Researcher: The target is a bacterial DUF5678 domain-containing protein, possibly just one domain of it, and the binder is a nanobody.

Target sequence: MLKRGTPEFERYWEDQEWALDHYTELMAQYLDQWVAVVNKQVVAAGEGIKEARRVAKEKTGEEHIPVIFLEGSFRVY

Starting nanobody: DVQLQESGGGLVQAGGSLRLSCAASGSISDPFFMGWWRQAPGKEREFVARIRFDGRTKLADSVKGRFTISIDSAENTLALQMNRLKPEDTAVYYCFALDNRIYWGQGTQVTVSS

Predicted structure:
Amino acid sequence: MLKRGTPEFERYWEDQEWALDHYTELMAQYLDQWVAVVNKQVVAAGEGIKEARRVAKEKTGEEHIPVIFLEGSFRVY
Amino acid sequence: DVQLQESGGGLVQAGGSLRLSCAASGSISDPFFMGWWRQAPGKEREFVARIRFDGRTKLADSVKGRFTISIDSAENTLALQMNRLKPEDTAVYYCFALDNRIYWGQGTQVTVSS
């Protein structure tokens, strides 16, 4: 369980924030894909959120990984 | 799903102030980033400000000291207080939110005349 104030919680936020800061360049590489981010790097990507999370967990051993969809439309949701 | 609706835009003279609001509908159950981007005619969209749900903020250098971002904790309402406005701040301002997806509002026009 991810708890506030722990190093794991802060890393999740940092990785999520990294993805936001690099959203345009990530979208250029991973258009319409789910990307899993650990330690400010994309460690898995795919067309399904569950698979991207599973692969990322296998590679890194992390329990709580932000997985973000890179939507091709950047203007209006 | 989250839907975002901006309000508070308008015409203001240089040196003036405006307060933008962004109402979120739908469930935002986890801590998320919310914030603002803007786009002037003929220019690329640029970052303005964001806030982590725990209150930590970041502002673009061009607006530091003039703009303040906040969340009204009671209402799921994001706000952007814009002071000492300049003609260069003229743009369509878009609210955004990020969880596993990025959500955008429709935009609200801010026009700063000299």
């Amino acid at each position: 369980m991810l708890k506030r104030g722990t190093p794991e919680f802060e890393r999740y936020w940092e990785d999520q924030e990294w993805a936001l800061d690099h959203y345009t360049e990530l979208m250029a590489q991973y258009l319409d894909q789910w990307v899993a981010v650990v330690n400010k790097q994309v460690v898995a990507a795919g067309e399904g959120i569950k698979e991207a999370r599973r692969v990322a967990k296998e590679k890194t051993g992390e329990e709580h990984i932000p997985v973000i969809f890179l939507e091709g439309s950047f203007r209006v949701y | 799903d989250v839907q975002l609706q901006e309000s508070g835009g308008g015409l203001v003279q240089a040196g003036g102030s405006l307060r933008l609001s962004c109402a979120a509908s739908g469930s935002i159950s986890d801590p998320f980033f919310m914030g603002w981007w803007r786009q002037a005619p003929g220019k690329e969209r640029e970052f303005v400000a964001r806030i982590r749900f725990d209150g930590r903020t970041k502002l673009a250098d061009s607006v530091k000291g003039r703009f303040t971002i906040s969340i009204d904790s009671a209402e799921n309402t994001l706000a952007l207080q814009m002071n000492r406005l300049k003609p260069e701040d003229t743009a369509v301002y878009y609210c955004f939110a990020l969880d596993n997806r990025i959500y955008w509002g429709q935009g609200t026009q801010v026009t700063v005349s000299s």

What does the site look like?

Modeller: The target's helices present Trp13, Gln16, Leu20 and Tyr23 beside acidic Glu17 and Asp21. Its strands contribute Trp34, Val67, Ile68 and Phe69, and its loops add Arg4, Glu71, Phe74 and Tyr77. Numbering is sequential along each chain, with no antibody scheme. All structures and binding changes here are a computational model's predictions, not measurements.

Researcher: Every swap is in the nanobody, and each candidate is compared with the running best, initially the starting design. Take Phe32 to Asp in CDR1 and Arg56 to Lys in CDR2. The old side chains only graze the target's Trp13 and Glu10, respectively.

Modeller: Computed binding goes up, making this the running best. Asp32 settles against Trp13, and Lys56 forms a salt bridge with the target's Glu17, where the binder's Arg52 replaces Arg50 as a partner. Better charge pairing may contribute, though neither swap is isolated.

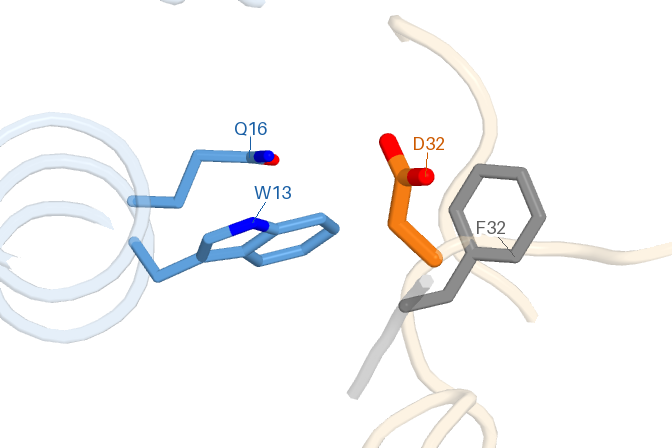
Phe32 to Asp near target Trp13 and Gln16, with the old side chain gray, the new one orange and target residues blue. These views use one predicted model apiece and draw its polar contacts as dashes; the description keeps to bonds found in a majority of the models.

Researcher: What about Asp32 to Gly with Phe33 to Thr? Asp32 touches the target's Trp13, while Phe33 lies across Trp13, Gln16, Glu17 and Leu20.

Modeller: The pair is predicted to be very damaging. Thr33 hydrogen-bonds to Gln16 and still touches Leu20, but both positions largely let go of Trp13. A small polar side chain probably cannot replace the ring's broad coverage.

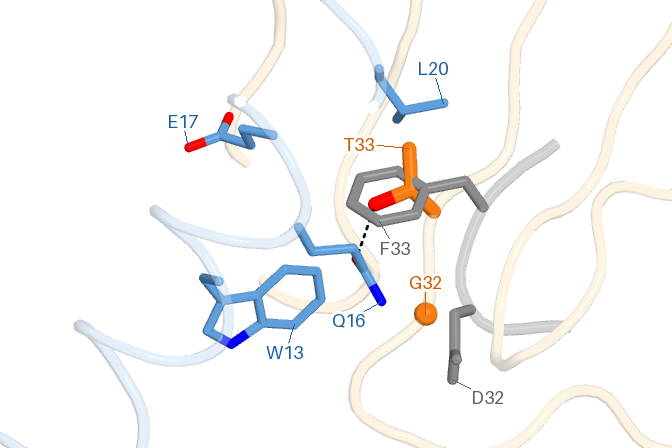
Phe33 to Thr and Asp32 to Gly beside target Trp13, Gln16, Glu17 and Leu20.

Researcher: In CDR3, consider Asn100 to Tyr and Arg101 to Val. Asn100 touches the target's Trp34 and hydrogen-bonds to the backbones of Val67 and Phe69. Arg101 contacts its Phe69, Glu71 and Tyr77.

Modeller: Computed binding goes down sharply. Tyr100 keeps Trp34 and the Phe69 bond and reaches the target's Ile49, but loses Val67. Val101 retains only Phe69, giving up a salt bridge to Glu71 and a hydrogen bond to Tyr77. The added packing apparently cannot repay those polar losses.

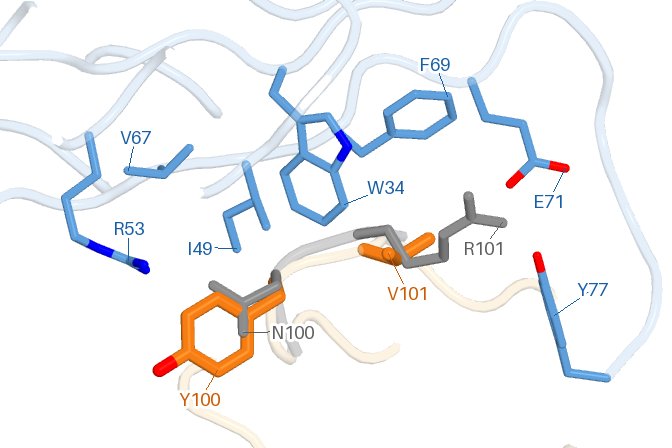
Asn100 to Tyr and Arg101 to Val, with target Trp34, Val67, Phe69, Glu71 and Tyr77.

Researcher: Suppose Asp32, against the target's Trp13, returns to Phe, alongside Arg50 to Ser. Arg50, in CDR2, rests on the target's Glu17 and forms a salt bridge with Asp21.

Modeller: The predicted effect is negative. Phe32 hardly reaches Trp13, and Ser50 has no lasting contact. Serine is short and uncharged, so losing the Asp21 bridge is a plausible cost.

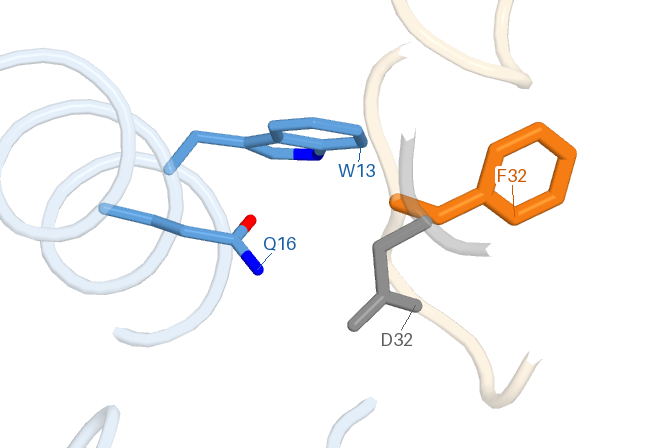
Asp32 to Phe near target Trp13 and Gln16.

Researcher: How about Phe53 to Asn in CDR2, with Asn100 to Gly? Phe53 leans on the target's Trp13, and Asn100 engages its Trp34, Val67 and Phe69.

Modeller: This is computed to be strongly unfavorable. Asn53 only brushes Trp13. Gly100 preserves the backbone bond to Phe69, which needs no side chain, but drops Trp34 and Val67. Thinning two patches together, with nothing gained, may be the trouble.

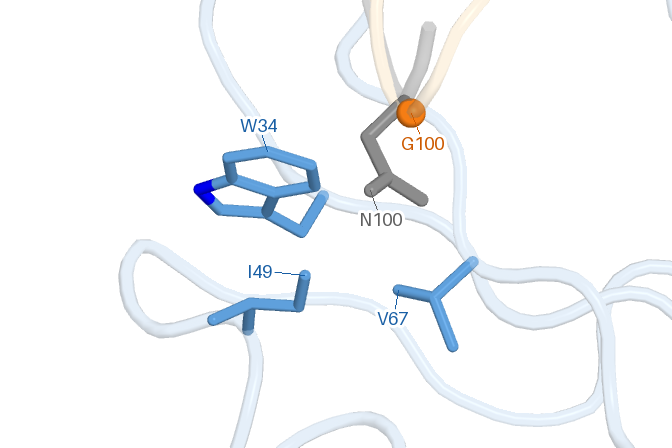
Asn100 to Gly beside target Trp34, Ile49 and Val67.

Researcher: Another candidate combines Phe53 to Ser, Asn100 to Val, Ile102 to Lys and Tyr103 to Met. Positions 53 and 100 start with those same contacts, while CDR3's Ile102 and Tyr103 touch the target's Tyr23 and Tyr77, respectively.

Modeller: That is expected to hurt badly. Ser53 nearly leaves Trp13, Val100 loses the Val67 bond, and Met103 loses Tyr77. Lys102 contacts Tyr23 and the target's Leu20, but brings a charge to a greasy surface. Any of these could contribute.

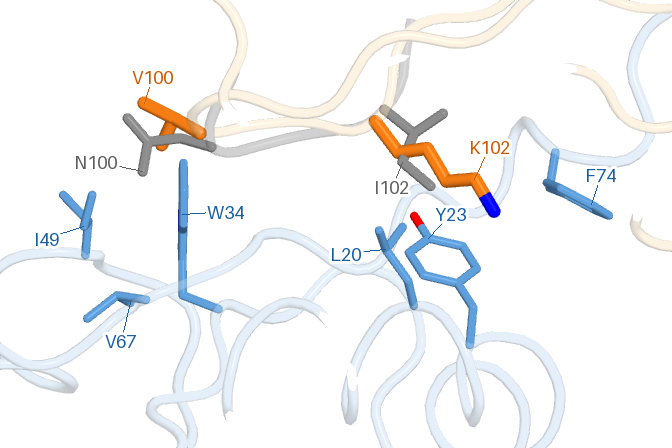
Asn100 to Val and Ile102 to Lys, with target Leu20, Tyr23, Trp34 and Val67.

Researcher: And Asp32 to Asn with Phe33 to Tyr? Both old residues touch the target's Trp13, and Phe33 also covers Gln16, Glu17 and Leu20.

Modeller: Computed binding goes down steeply. Yet Tyr33 keeps the ring's contacts and hydrogen-bonds to Glu17, while Asn32 bonds to Gln16. The binder's Arg101 does lose its bridge to target Glu71, but the contacts do not readily explain so large a drop.

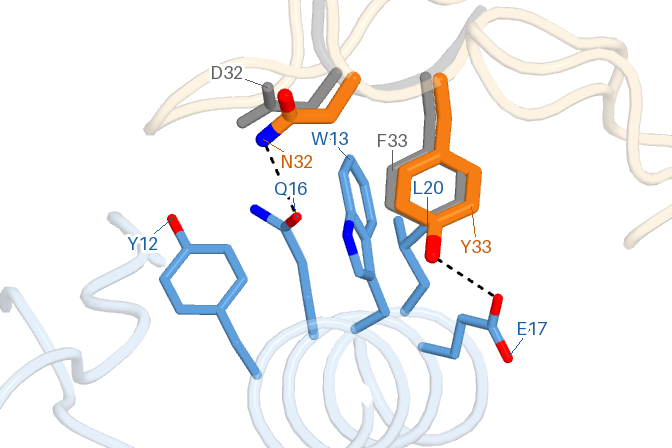
Phe33 to Tyr and Asp32 to Asn near target Trp13, Gln16, Glu17 and Leu20.

Researcher: Consider Asp54 to Glu and Asn100 to Gln, each a carbon longer. Asp54, in CDR2, skims the target's Arg4, and Asn100 meets its Trp34, Val67 and Phe69.

Modeller: They are computed to be unfavorable. Glu54 lies against Arg4 without forming a salt bridge. Gln100 keeps Trp34 and Phe69 but misses the Val67 backbone, perhaps because its amide now sits too far out.

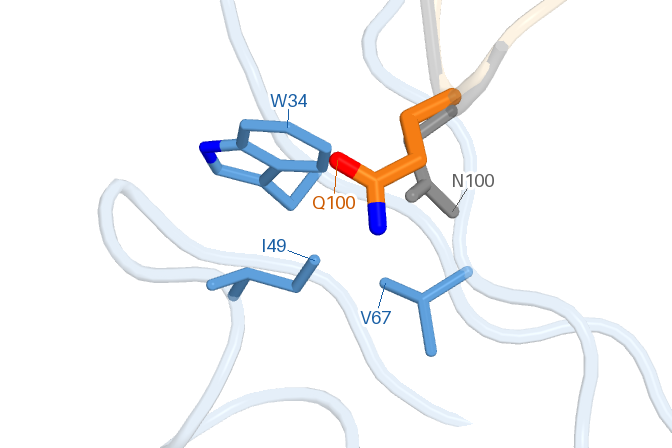
Asn100 to Gln beside target Trp34, Ile49 and Val67.

Researcher: What happens with Arg50 to Tyr and Tyr103 to Ile? Arg50 meets the target's Glu17 and Asp21, and Tyr103 rests on its Tyr77.

Modeller: The predicted effect is strongly negative. Tyr50 hydrogen-bonds to Glu17 and touches the target's Leu20, but offers Asp21 no charge. Ile103 loses Tyr77. The new contacts seem a poor trade for a salt bridge and an aromatic pairing.

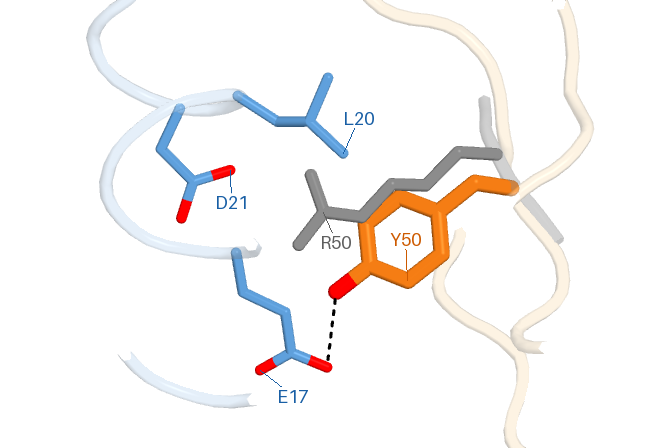
Arg50 to Tyr near target Glu17, Leu20 and Asp21.

Researcher: Within CDR3, take Leu98 to Phe with Asn100 to Gly. Leu98 sits against the target's Leu20 and Ile68, and Asn100 still holds its Trp34, Val67 and Phe69.

Modeller: This is predicted to be advantageous and becomes the running best. Phe98 has the same partners as leucine and may fill the space between them more completely. Gly100 again keeps only the Phe69 backbone bond, and the binder's Arg101 loses target Glu71. Evidently the Asn100 side chain is dispensable in this setting.

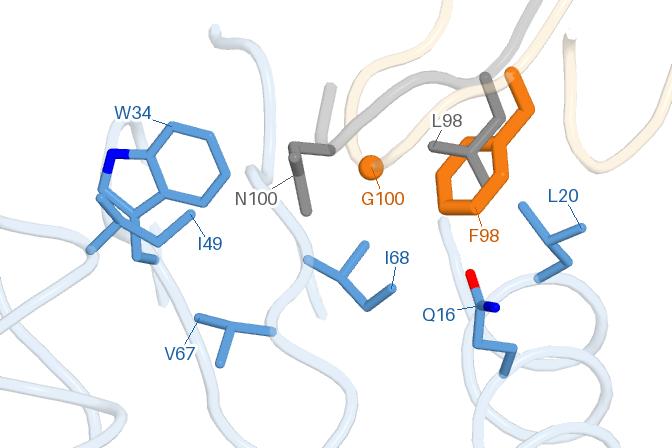
Asn100 to Gly and Leu98 to Phe, with target Leu20, Trp34, Val67 and Ile68.

Researcher: From there, consider Asp32 to Phe, Lys56 to Arg, Thr57 to Ile and Phe98 to Leu. Asp32 touches the target's Trp13, Lys56 bridges to its Glu17, and Phe98 covers Leu20 and Ile68. Thr57, in CDR2, makes no stable contact.

Modeller: Computed binding goes down a long way, and the nanobody shifts position. Phe32 only grazes Trp13, Arg56 and Ile57 hold nothing, and Leu98 trades Ile68 for Gln16. The binder's Gly100 and Arg101 lose target Phe69, suggesting that CDR3 has slipped off the strand.

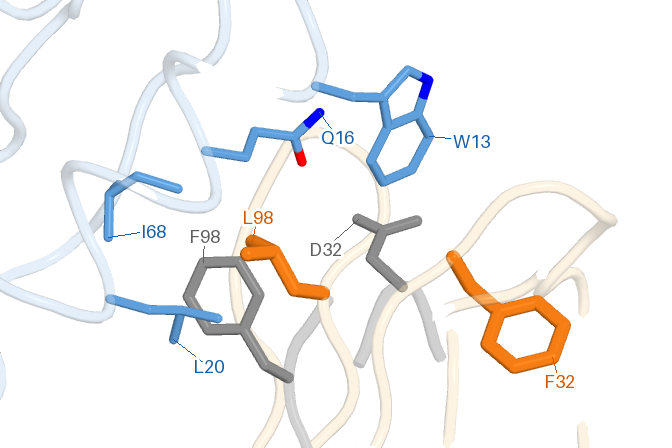
Phe98 to Leu and Asp32 to Phe, with target Trp13, Gln16, Leu20 and Ile68.

Researcher: How about Arg50 to Tyr, Phe53 to Leu, Gly100 to Lys and Arg101 to Leu? Arg50 meets the target's Glu17 and Asp21, Phe53 now touches its Arg4, Phe9 and Trp13, and Gly100 and Arg101 contact its Phe69.

Modeller: The set is predicted to be highly damaging. Lys100 and Leu101 keep Phe69, but Leu53 merely brushes Trp13. Tyr50 again forfeits Asp21, and the binder's Lys56 loses Glu17. Weaker pairing with the acidic helix is a likely contributor.

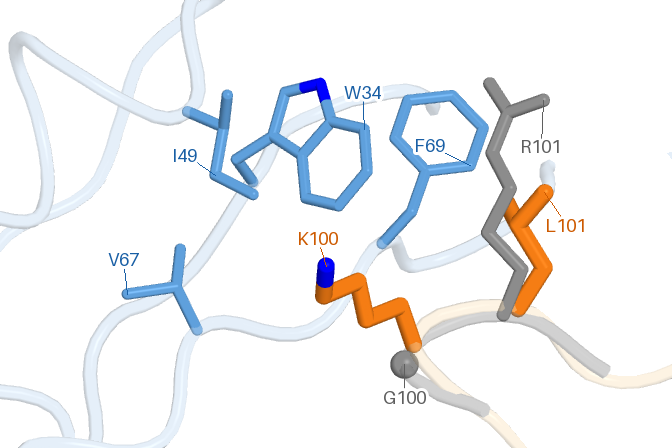
Gly100 to Lys and Arg101 to Leu near target Trp34, Val67 and Phe69.

Researcher: What of Arg52 to Val with Ile102 to Phe? Arg52, in CDR2, lies on the target's Trp13 and bridges to Glu17. Ile102 touches its Leu20 and Tyr23.

Modeller: They are expected to hurt. Phe102 keeps both partners and adds the target's Phe74, while Val52 retains only Trp13. The binder's Arg50 picks up a Glu17 bridge, but losing Arg52's charge may still outweigh the extra packing.

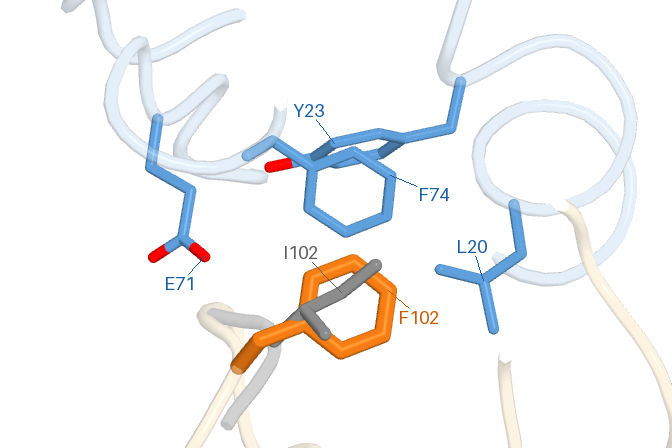
Ile102 to Phe beside target Leu20, Tyr23, Glu71 and Phe74.

Researcher: And Asp32 to Ile with Arg52 to Asn? Both old residues touch the target's Trp13, and Arg52 also pairs with its Glu17.

Modeller: That is computed to be very unfavorable. Both replacements keep Trp13, but the Glu17 bridges from positions 52 and 56 disappear, with only the binder's Arg50 stepping in. This again suggests that position 52 supplies useful charge as well as packing.

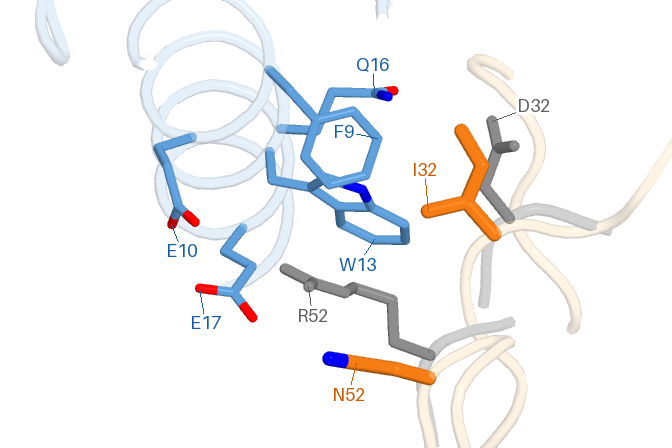
Arg52 to Asn and Asp32 to Ile near target Glu10, Trp13, Gln16 and Glu17.

Researcher: Take Arg50 to His, Phe53 to Ala, Phe98 to Val and Ile102 to Leu. On the target, Arg50 meets Glu17 and Asp21, Phe53 meets Arg4, Phe9 and Trp13, Phe98 meets Leu20 and Ile68, and Ile102 meets Leu20 and Tyr23.

Modeller: The predicted effect is heavily negative. His50 hydrogen-bonds to Glu17 but loses Asp21, Ala53 keeps only Trp13, Val98 loses Ile68, and Leu102 exchanges Leu20 for Phe74. The binder's Arg52 and Lys56 also leave Glu17. Charge pairing and hydrophobic filling probably both suffer.

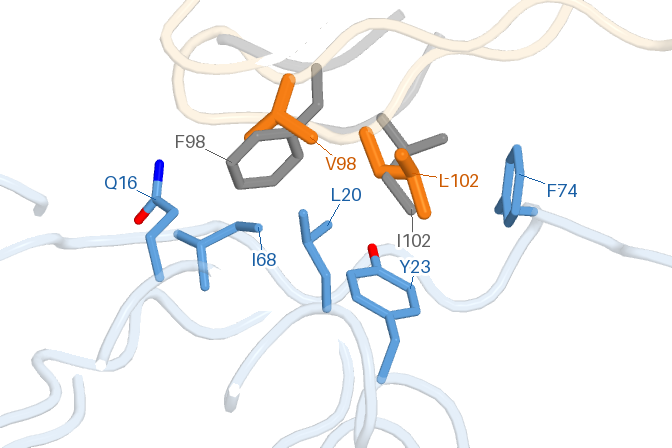
Ile102 to Leu and Phe98 to Val, with target Leu20, Tyr23, Ile68 and Phe74.

Researcher: What about just Lys56 to Arg and Phe98 to Leu? Lys56 pairs with the target's Glu17, and Phe98 sits on its Leu20 and Ile68.

Modeller: Computed binding goes down substantially. Arg56 turns to the target's Glu10, and the binder's Arg50 takes over Glu17 from Arg52. Leu98 keeps both partners but offers less surface. These conservative swaps may loosen the fit, though their effects cannot be separated.

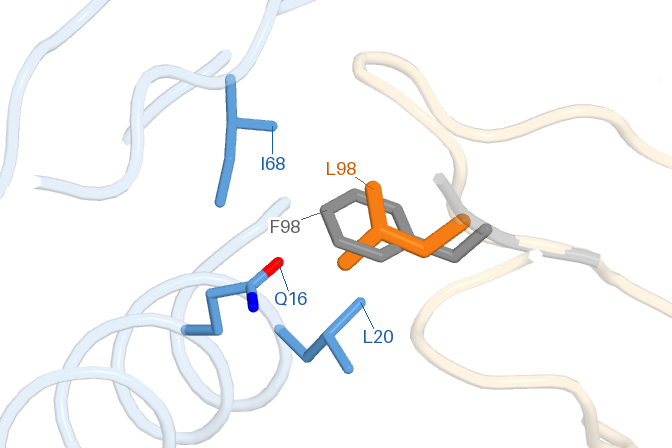
Phe98 to Leu near target Gln16, Leu20 and Ile68.

Researcher: Consider Ser29 to Asp in CDR1, Phe53 to Asn, Thr57 to Ile and Ile102 to Met. Ser29 and Thr57 have no lasting contacts. Phe53 touches the target's Arg4, Phe9 and Trp13, and Ile102 its Leu20 and Tyr23.

Modeller: The combination is computed to be favorable and becomes the running best. Asp29 and Ile57 stay clear of the target, Asn53 skims Trp13, and Met102 keeps only Tyr23. The binder's Asp54 gains a salt bridge to Arg4, perhaps given room by the smaller residue at 53. Otherwise the contacts explain little, and no single swap earns the credit.

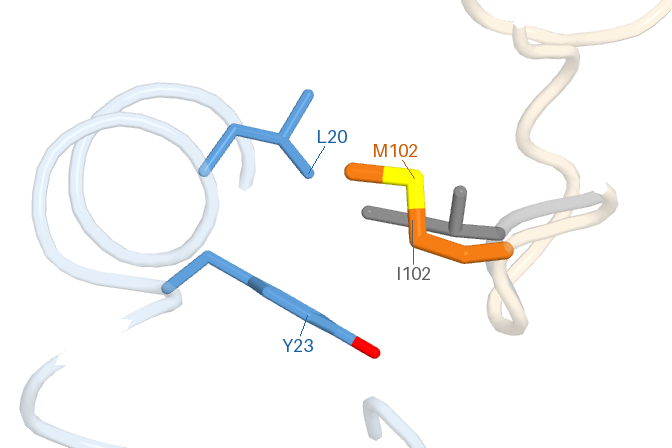
Ile102 to Met beside target Leu20 and Tyr23.

Researcher: What about Arg50 to His with Asp54 to Thr? Arg50 touches the target's Glu17 and bridges to Asp21, and Asp54 bridges to its Arg4.

Modeller: This is expected to hurt considerably. His50 only rests on Glu17, and Thr54 lies against Arg4 and Trp13. Both salt bridges are gone, and largely neutral side chains probably make poor substitutes beside these charges.

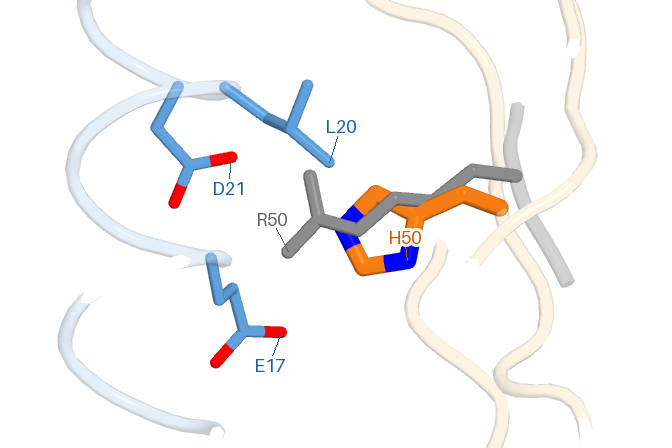
Arg50 to His near target Glu17, Leu20 and Asp21.

Researcher: And Phe33 to Ile with Lys56 to Tyr? Phe33 spans the target's Trp13, Gln16, Glu17 and Leu20, while Lys56 pairs with Glu17.

Modeller: They are predicted to be severely damaging. Ile33 keeps only Trp13 and Leu20, and Tyr56 finds no stable partner. Reduced helix coverage and the missing charge plausibly both count.

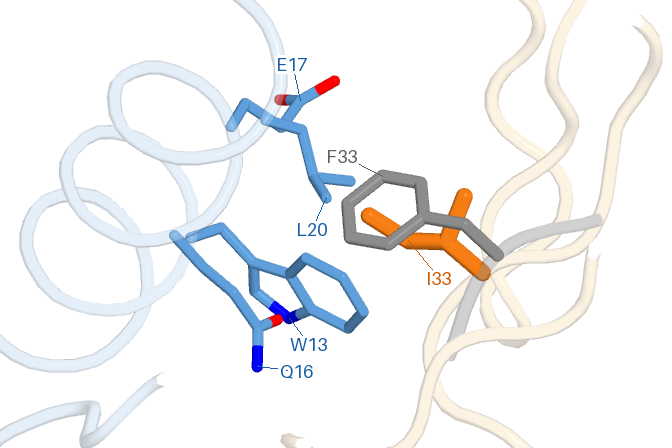
Phe33 to Ile beside target Trp13, Gln16, Glu17 and Leu20.

Researcher: Which design comes out best overall?

Modeller: The one carrying Ser29 to Asp, Phe32 to Asp, Phe53 to Asn, Arg56 to Lys, Thr57 to Ile, Leu98 to Phe, Asn100 to Gly and Ile102 to Met. Its predicted binding is far better than the starting design's, and the modelled interface is confident.

Final nanobody: DVQLQESGGGLVQAGGSLRLSCAASGSIDDPDFMGWWRQAPGKEREFVARIRNDGKIKLADSVKGRFTISIDSAENTLALQMNRLKPEDTAVYYCFAFDGRMYWGQGTQVTVSS

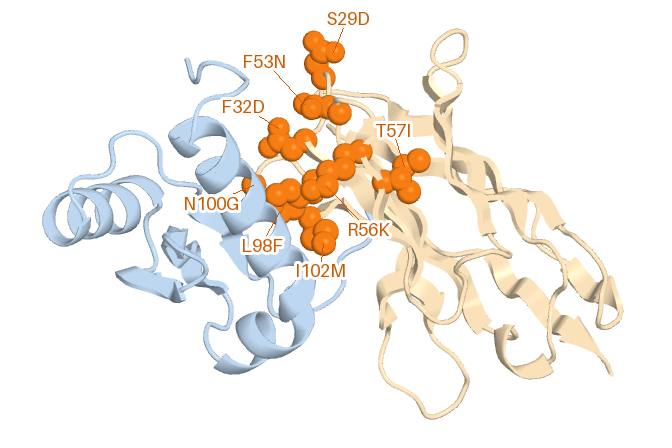
The whole final complex, with the target pale blue, the binder pale orange and side chains that differ from the start as orange spheres.

Researcher: So what does this target want from a binder?

Modeller: The predictions favor hydrophobic coverage bordered by matched charges, though swaps always come in groups, so individual roles are inferred. Binder Phe33 covers the target's helix from Trp13 to Leu20, with Asp32 beside it on Trp13, and Phe98 fills in between Leu20 and Ile68. Long, positive side chains suit the acidic patch: binder Arg52 and Lys56 pair with Glu17, and Arg50 and Lys58 with Asp21. Binder Asp54 complements the target's Arg4.

At the target's Phe69, binder position 100 supplies a backbone hydrogen bond, for which glycine can suffice, and Arg101 supplies packing. Binder Met102 and framework Trp37 meet the target's Tyr23, Tyr103 meets Tyr77, and framework Arg45 and Trp104 meet Phe74.

The predictions argue against removing the charge at binder positions 50 or 52, replacing Phe33, shrinking Phe98, or returning Lys56 to arginine. They also give no reason to chase extra contacts at the expense of those salt bridges and rings.